Designing a minibinder against a Legionella DJ-1/PfpI family protein

The target is a DJ-1/PfpI family protein from Legionella pneumophila.

Target sequence: MPTSKKILMIVGDFNEDLEVYFPYQAMLMNNYLIDTVSPGKNKGDFIQTAVHDLDKPHLQSYTEKLGHLFPITADFSKITLKDYDALIIPGGRAAEYQRLNKDILAITRHFHETNKPIACICHGIQILAEALRNPVI

Starting binder sequence: ERRFSLRLDGNTVTVTDDDGNVWVVRLEDRGIIETDDYVFVFAIIEDDDGDTYSFLVRFDADTGEVLAMRAPEVYRDDGKYVIEPVPVTATRN

In silico complex, binder last:
Amino acid sequence: MPTSKKILMIVGDFNEDLEVYFPYQAMLMNNYLIDTVSPGKNKGDFIQTAVHDLDKPHLQSYTEKLGHLFPITADFSKITLKDYDALIIPGGRAAEYQRLNKDILAITRHFHETNKPIACICHGIQILAEALRNPVI
Amino acid sequence: ERRFSLRLDGNTVTVTDDDGNVWVVRLEDRGIIETDDYVFVFAIIEDDDGDTYSFLVRFDADTGEVLAMRAPEVYRDDGKYVIEPVPVTATRN
Repeated sequence: MPTSKKILMIVGDFNEDLEVYFPYQAMLMNNYLIDTVSPGKNKGDFIQTAVHDLDKPHLQSYTEKLGHLFPITADFSKITLKDYDALIIPGGRAAEYQRLNKDILAITRHFHETNKPIACICHGIQILAEALRNPVI
Repeated sequence: ERRFSLRLDGNTVTVTDDDGNVWVVRLEDRGIIETDDYVFVFAIIEDDDGDTYSFLVRFDADTGEVLAMRAPEVYRDDGKYVIEPVPVTATRN
């Protein structure tokens, strides 16, 4: 029997609510294992998700409402990257600070350099773009 | 052990529990994802204690049969947040 695939999901405060809850459940529904991690957080900690505030359609952009809490399932400082088969990077306002985090960028680069899948959702693409911004030319 | 029933009517999901509590979730421009083979329905509720329940149901796109479902609970235990499955049933009208 082949071993189940294991997914790493990097989460953070003000990730978009759906973009954390749905991928988490979809991976488990398909018999993958999945861990959520965030810099400075340990198993049993949480992040606060956010949702678009769509009740103000007259504005030229949107603000956000608080969503829900999502648990951290593994210690960020103790993950072993070689044990993971794919990376998921949800979007939302978390990307604004996550793209500046050197540890997140290094993790993202690991999956790129080892040819493991990276799934970016919405603004999560900013982390991938920043991780690859400074190639040696 | 808490048990939920989920019922989908158009774009509205009604969730009930064993105690008769009811949550109504409108799935306007999120929460329904259609593919060639499947329809995924997603909903999140928060109870009065602040526990979060998220529901993901996969329906056969042709027959409407429930093919898979998950309903994890997020709760606080001894100062730590935990996510684990709870029993759920689903129907589509």

Every structure and effect described here comes from computational prediction, not measurement.

Q: Trial 1 takes the starting binder as its parent, the design to beat. Is F42L/E46Q/R70K/K80R bad news for binding?

A: Yes, predicted binding suffers greatly. In the parent, binder F42 rests on target L18, Y21 and F22, binder R70 on target L28 and M29, and binder K80 on target G44, while binder E46 only grazes target H68. The variant cannot be placed reliably, so its contacts cannot show which substitution is responsible. The parent stays.

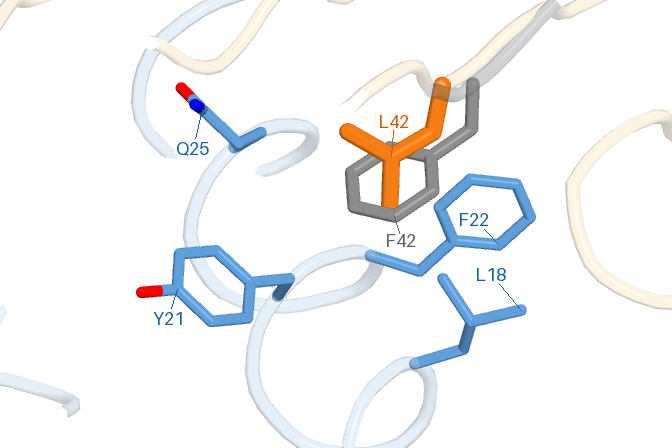
Binder F42L beside target L18, Y21 and F22, with the old side chain gray, the new one orange and target residues blue. Here and below, any dashes link polar atoms that lie close in one sampled model; the text follows the consensus of the predictions, so the two can differ.

Q: Good or bad for binding in trial 2: E46N/T52M/F55D/L56I?

A: Very bad, by prediction, and the parent is kept. Binder E46 and F55 hardly reach the target, but binder T52 meets target Y21 and H68, and binder L56 spans target F22, Q25, A26 and M29. No dependable complex emerges. Methionine may crowd its site, or aspartate, a poor strand former, may unsettle the binder's sheet.

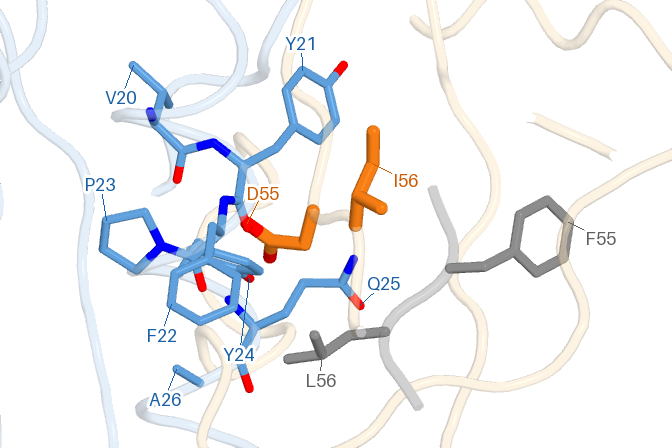
Binder L56I/F55D overlaid on the parent's pose, near target Y21, F22, Q25 and A26.

Q: In trial 3, does I33V/S54N/R70P/V74L compromise recognition of the target?

A: Yes, predicted recognition is severely compromised, so the parent stands. Binder I33 normally touches target F22, binder S54 hydrogen-bonds to target Q25, and binder V74 meets target P71. The variant's placement is uncertain. Proline is one suspect, since it removes the long side chain of binder R70 and a backbone hydrogen-bond donor within a strand.

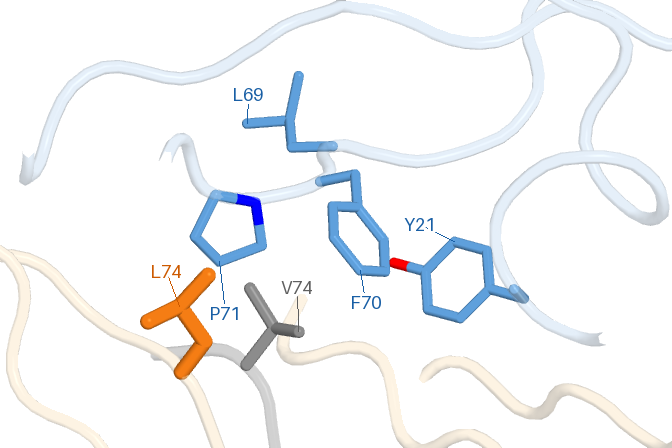
Binder V74L overlaid on the parent's pose, near target L69, F70 and P71.

Q: Does the F40R/F42M/F55W variant of trial 4 outperform the parent at binding?

A: No, it is predicted to underperform badly and is dropped. Binder F40 lies at the edge of target F22 and M29, and binder F42 covers target L18, Y21 and F22. Bringing a charge to this nonpolar surface may be costly, but the variant has no trustworthy bound structure to test that idea against.

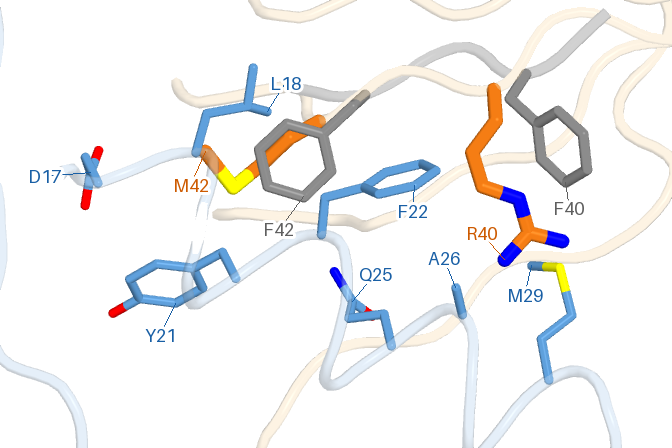
Binder F42M/F40R overlaid on the parent's pose, near target L18, Y21, F22 and M29.

Q: What would you expect S54L/P72A/I83Y to do to binding strength in trial 5, if anything?

A: Probably nothing: the prediction is about level, and the parent stays. Binder L54 lies against target Y21 and Q25 without serine's hydrogen bond, binder A72 keeps little of proline's contact with target Q25, and binder T52 leaves target Y21. Binder Y83 keeps target Y24, trades target F70 and P71 for Q25 and L28, and hydrogen-bonds to Q25. That new bond may offset the losses.

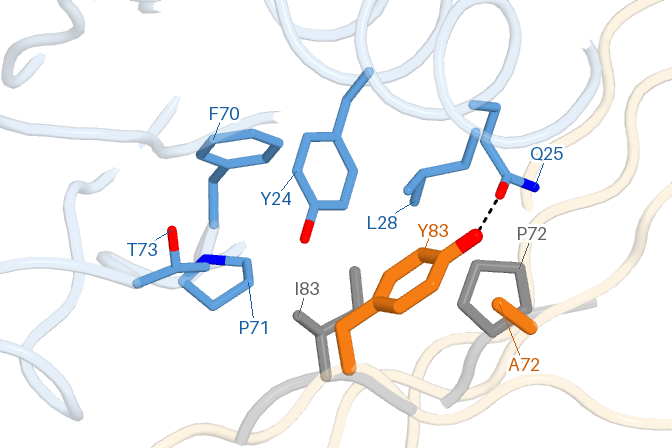
Binder I83Y/P72A with target Y24, Q25, L28, F70 and P71.

Q: In trial 6, would F42L/R58M/P72S likely compromise the binder's hold on the target?

A: Unlikely; the predicted hold tightens greatly, and this variant becomes the parent. Binder L42 keeps phenylalanine's contacts with target L18, Y21 and F22. Binder M58 brushes target M29, as arginine does, but without the charge. Binder S72 turns proline's packing against target Q25 into a hydrogen bond, and binder R70 gains another to that glutamine. Better nonpolar fit and added polar partners are both plausible causes. F42L also appears in trial 1, so its companions evidently matter.

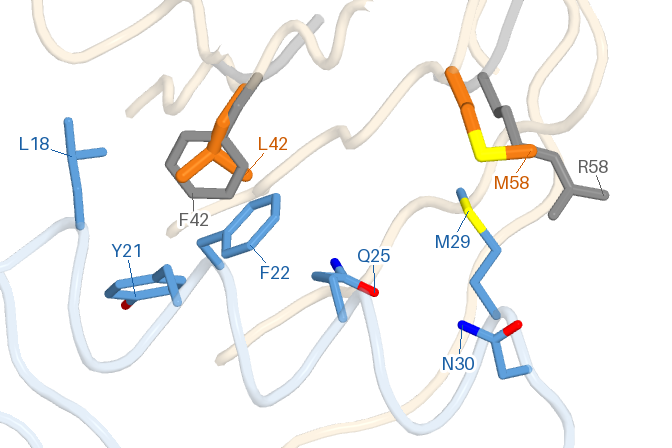
Binder F42L/R58M with target L18, Y21, F22, M29 and N30.

Q: Is I33Q/S54K/R70K/I83K, in trial 7, bad news for binding?

A: Yes, predicted binding suffers heavily, and the parent remains. Binder I33 covers target F22, binder I83 covers target Y24, F70 and P71, and binder S54 and R70 hydrogen-bond to target Q25. The variant finds no convincing position. Polar replacements probably suit those aromatic rings poorly, and the lysines may not reproduce the bonds to the glutamine.

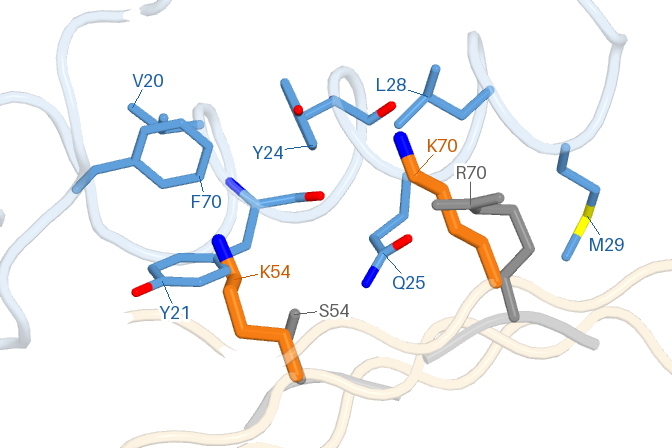
Binder R70K/S54K overlaid on the parent's pose, near target Y21, Q25, L28 and M29.

Q: Good or bad for binding in trial 8: R30P/I44M/M69A/I83L?

A: Bad, according to the prediction, so nothing carries forward. Binder P30 loses arginine's light contacts around target L18 and H52. Binder M44 still meets target Y21 and H68, binder A69 still grazes target M29, and binder L83 retains target Y24, F70 and P71. Binder M58 even settles onto target M29. These contacts do little to explain the decline.

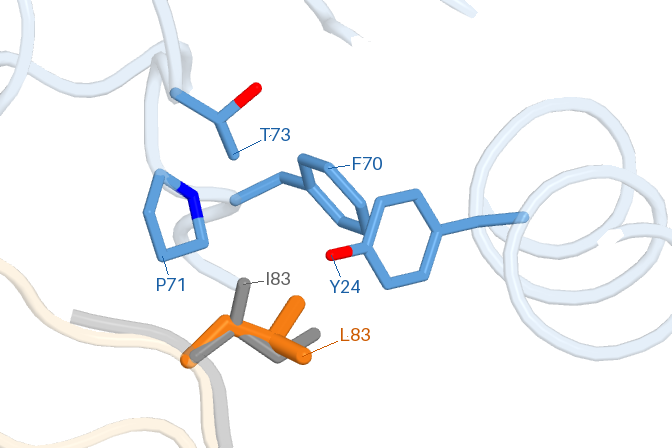
Binder I83L with target Y24, F70 and P71.

Q: In trial 9, does G31A/L42I/D51N/G64D compromise recognition of the target?

A: No, predicted recognition improves, and all four substitutions enter the new parent. Binder I42 keeps target L18, Y21 and F22, while neighboring binder I44 gains contact with target L18. Binder A31 only skims that leucine, like the glycine it replaces, and binder positions 51 and 64 make no lasting contact. Isoleucine favors strands and may improve the local fit, though its contribution is not isolated.

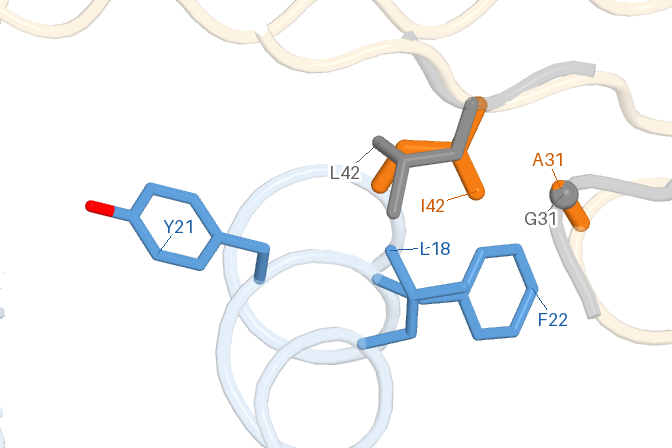
Binder L42I/G31A with target L18, Y21 and F22.

Q: Does the E65R/S72A/V82E variant of trial 10 outperform the parent at binding?

A: No, they are predicted to perform alike, and the parent is retained. Binder position 65 stays off the interface, and binder position 82 still only brushes target P71. Binder A72 gives up serine's hydrogen bond to target Q25, which suggests that this particular bond is dispensable here.

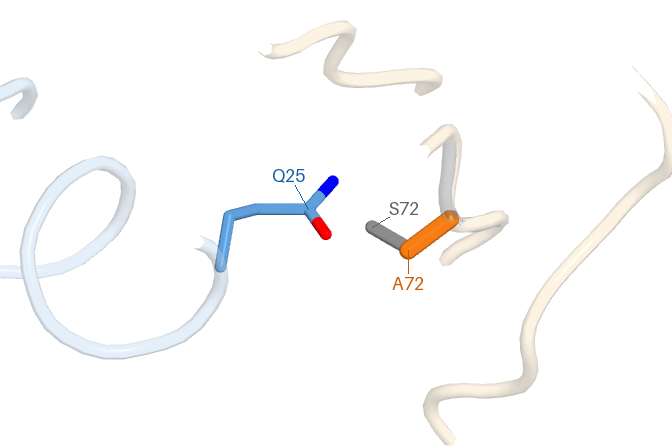
Binder S72A with target Q25.

Q: What would you expect F40N/L56R/A68G to do to binding strength in trial 11, if anything?

A: Probably weaken it greatly, the prediction says, so the parent stays. Binder F40 rests on target F22, binder L56 on target F22, Q25, A26 and M29, and binder A68 on target M29. No reliable arrangement is found for the variant. A likely cause is stripping nonpolar cover from this helix while putting a charge at the center of the patch.

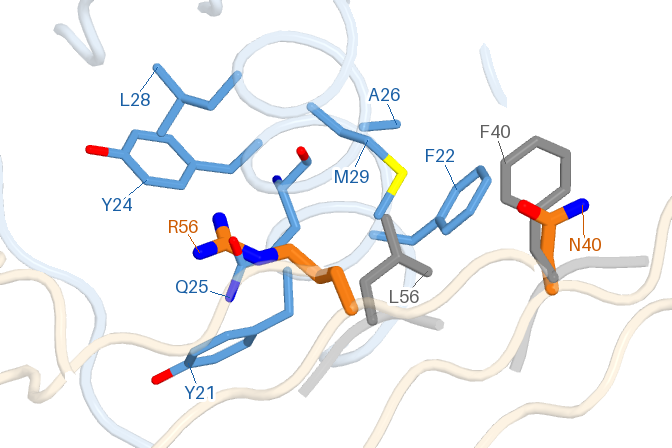
Binder L56R/F40N overlaid on the parent's pose, near target F22, Q25, A26 and M29.

Q: In trial 12, would I42W/S54Q/R70F likely compromise the binder's hold on the target?

A: Yes, the predicted hold loosens sharply, and the variant is set aside. The binder shifts, leaving its W42 and Q54 without steady partners. Binder F70 touches target Q25 and M29 but lacks arginine's hydrogen bond. Binder I44 leaves target L18 and Y21, and binder R30 loses its salt bridge to target E16. The added bulk may keep the sheet from lying close to the helix.

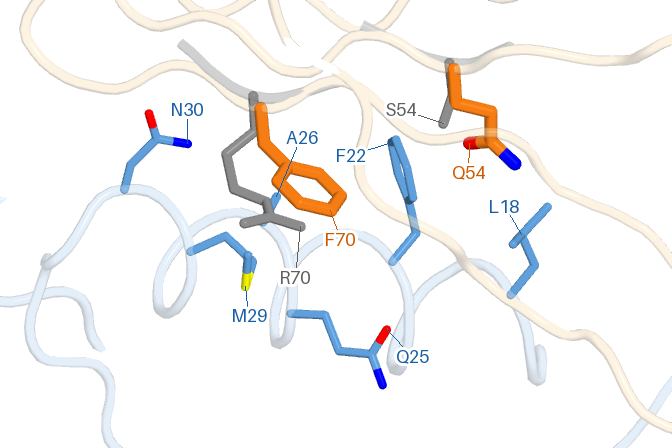
Binder R70F/S54Q near target F22, Q25 and M29, with the parent overlaid on the new pose.

Q: Is R30L/F40H/I42A/A68D, in trial 13, bad news for binding?

A: Yes, predicted binding falls steeply, and the parent is kept. The binder moves, and its positions 30, 40 and 68 lose target E16, F22 and M29 respectively. Binder A42 leaves target L18, Y21 and F22 and merely grazes Q25, while binder S54 and R70 lose hydrogen bonds to that glutamine. Alanine may be too small for its site, and aspartate too polar beside methionine.

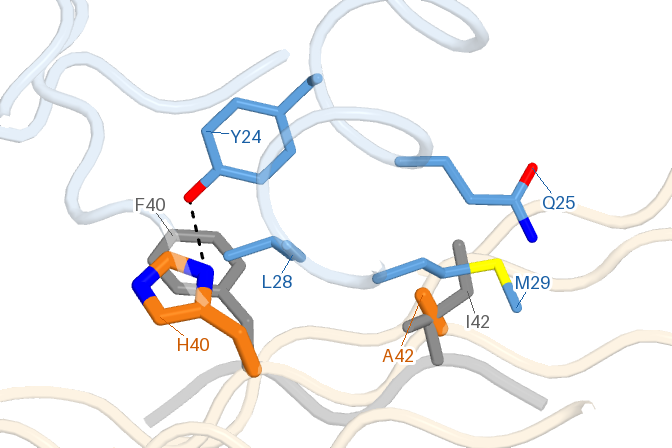
Binder I42A/F40H near target Y24, Q25, L28 and M29, with the parent overlaid on the new pose.

Q: Good or bad for binding in trial 14: A31M/M58L/V82S?

A: Neither, by prediction, so the parent stands. Before and after, these binder positions only skim target L18, M29 and P71 respectively, which may explain their tolerance. Binder R30 exchanges its salt bridge with target E16 for packing against target L18, so the bridge does not appear essential.

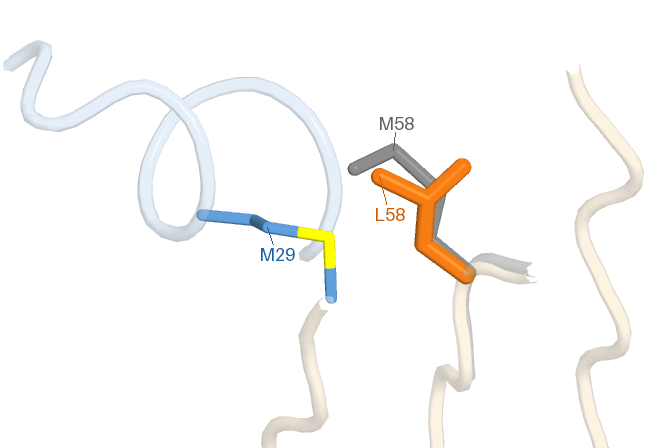
Binder M58L with target M29.

Q: In trial 15, does I33E/I44Y/L56F compromise recognition of the target?

A: Yes, predicted recognition is far poorer, and the parent remains. Binder I33 and L56 both touch target F22, while binder I44 fits against target L18, Y21 and H68. The variant's binding mode is unresolved. Glutamate beside a phenyl ring, or two aromatics in spaces suited to smaller side chains, could each be responsible.

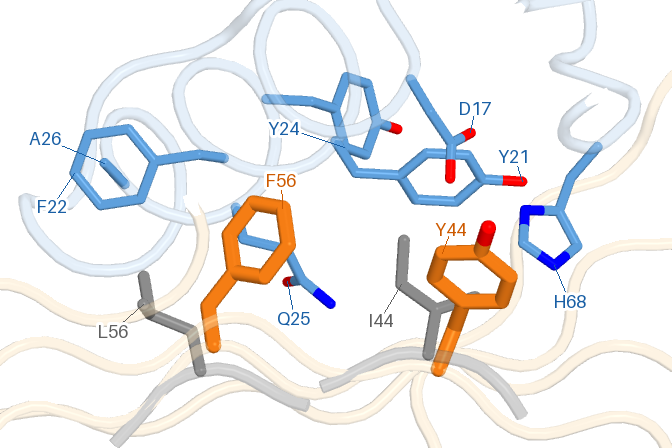
Binder L56F/I44Y overlaid on the parent's pose, near target Y21, F22, Q25 and H68.

Q: Does the R30K/A31L/I42L/S72N variant of trial 16 outperform the parent at binding?

A: No, it is predicted to underperform and is dropped. Binder L31, L42 and N72 preserve their predecessors' contacts, but binder K30 makes no salt bridge to target E16. Binder I33 and F40 come off target F22, and binder T52 off target Y21. Binder E28 gains a salt bridge to target K65, while binder D29 nears the like-charged target D17. Lost aromatic packing and repulsion may outweigh the gain.

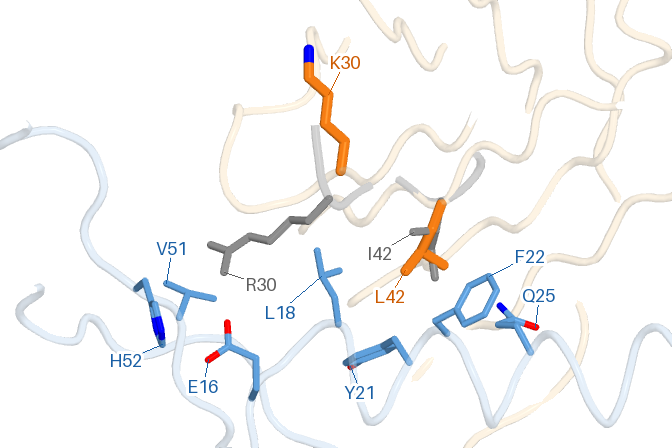
Binder I42L/R30K with target E16, L18, Y21 and F22.

Q: What would you expect I33S/I44W/R70V/V74E to do to binding strength in trial 17, if anything?

A: Probably weaken it: the predicted loss is large, and the parent stays. The variant cannot be positioned with confidence. Serine would offer target F22 less surface than isoleucine, tryptophan may crowd target L18, Y21 and H68, valine's side chain cannot hydrogen-bond to target Q25, and glutamate would put a charge against target P71.

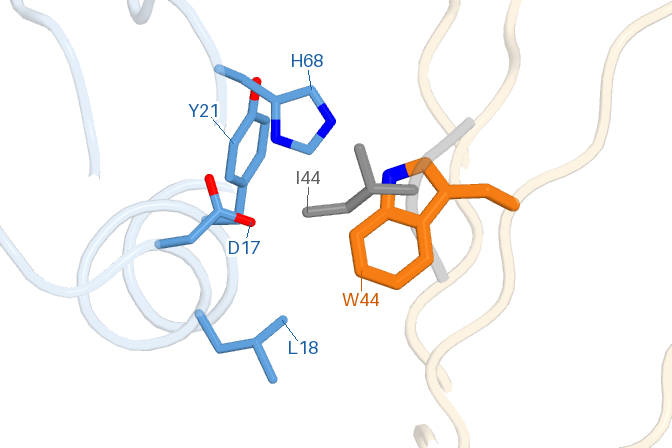
Binder I44W with target D17, L18, Y21 and H68.

Q: In trial 18, would R30T/L56I/K80R/Y81F likely compromise the binder's hold on the target?

A: Yes, the predicted hold weakens, so the parent is retained. Binder F81 preserves tyrosine's backbone hydrogen bond with target G44 and its packing against target F46, L69 and P71. Binder R80 adds a bond to the backbone of target K43, and binder I56 keeps leucine's partners. However, binder T30 loses target E16, binder F40 loses target F22, and binder I42 loses target Y21. Both new charge pairings from trial 16 recur, and poorer aromatic packing is again a plausible cause.

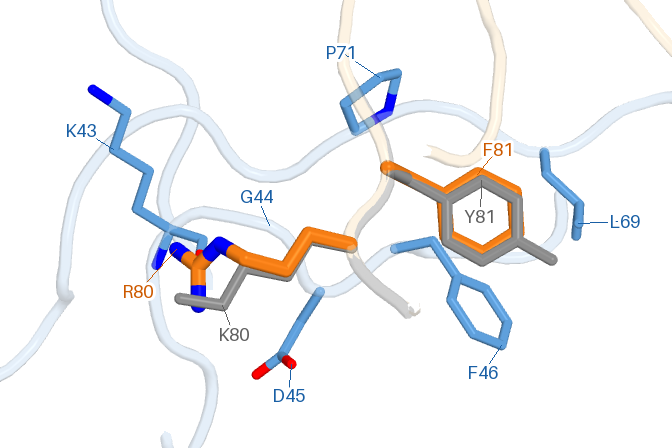
Binder Y81F/K80R with target K43, G44, F46, L69 and P71.

Q: Is I42F/V74K/I83L, in trial 19, bad news for binding?

A: Yes, predicted binding suffers greatly, and the parent stands. No credible complex is obtained. Phenylalanine may fit target L18, Y21 and F22 less well than binder I42, and lysine replaces the nonpolar contact of binder V74 with target P71. Binder F42 and L83 each make contacts in earlier designs, so suspicion falls on the lysine or the combination.

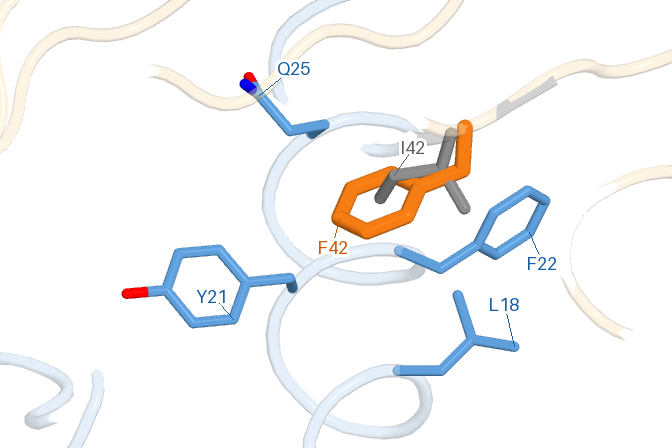
Binder I42F with target L18, Y21 and F22.

The best design overall comes from trial 9. It carries G31A/F42I/D51N/R58M/G64D/P72S and is predicted to bind far better than the start, with a confidently modelled interface.

Final binder sequence: ERRFSLRLDGNTVTVTDDDGNVWVVRLEDRAIIETDDYVFVIAIIEDDDGNTYSFLVMFDADTDEVLAMRASEVYRDDGKYVIEPVPVTATRN

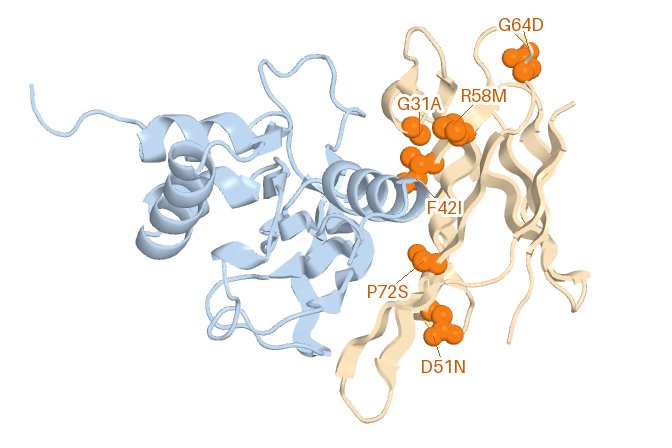
The whole final complex, with the target pale blue, the binder pale orange and side chains that differ from the start as orange spheres.

Because the substitutions come in groups, preferences at single positions are inferences. The predictions favor a mostly nonpolar binder sheet laid over target L18, Y21, F22 and M29. Medium-sized aliphatic side chains, binder I33, I42, I44 and L56, carry this surface, flanked by binder F40, T52 and A68. They also favor hydrogen-bond partners for target Q25, supplied by binder S54, R70 and the apparently optional S72. Around target P71, they favor hydrophobic binder V74 and I83 and an aromatic ring at binder position 81, whose backbone pairs with target G44.

Peripheral binder positions such as 65 and 82 appear tolerant. The predictions disfavor combinations that put charged or polar side chains into the nonpolar patches, bulky aromatics at binder positions 42, 44 or 56, or a replacement at binder R70, as well as those that pull the binder away from target F22.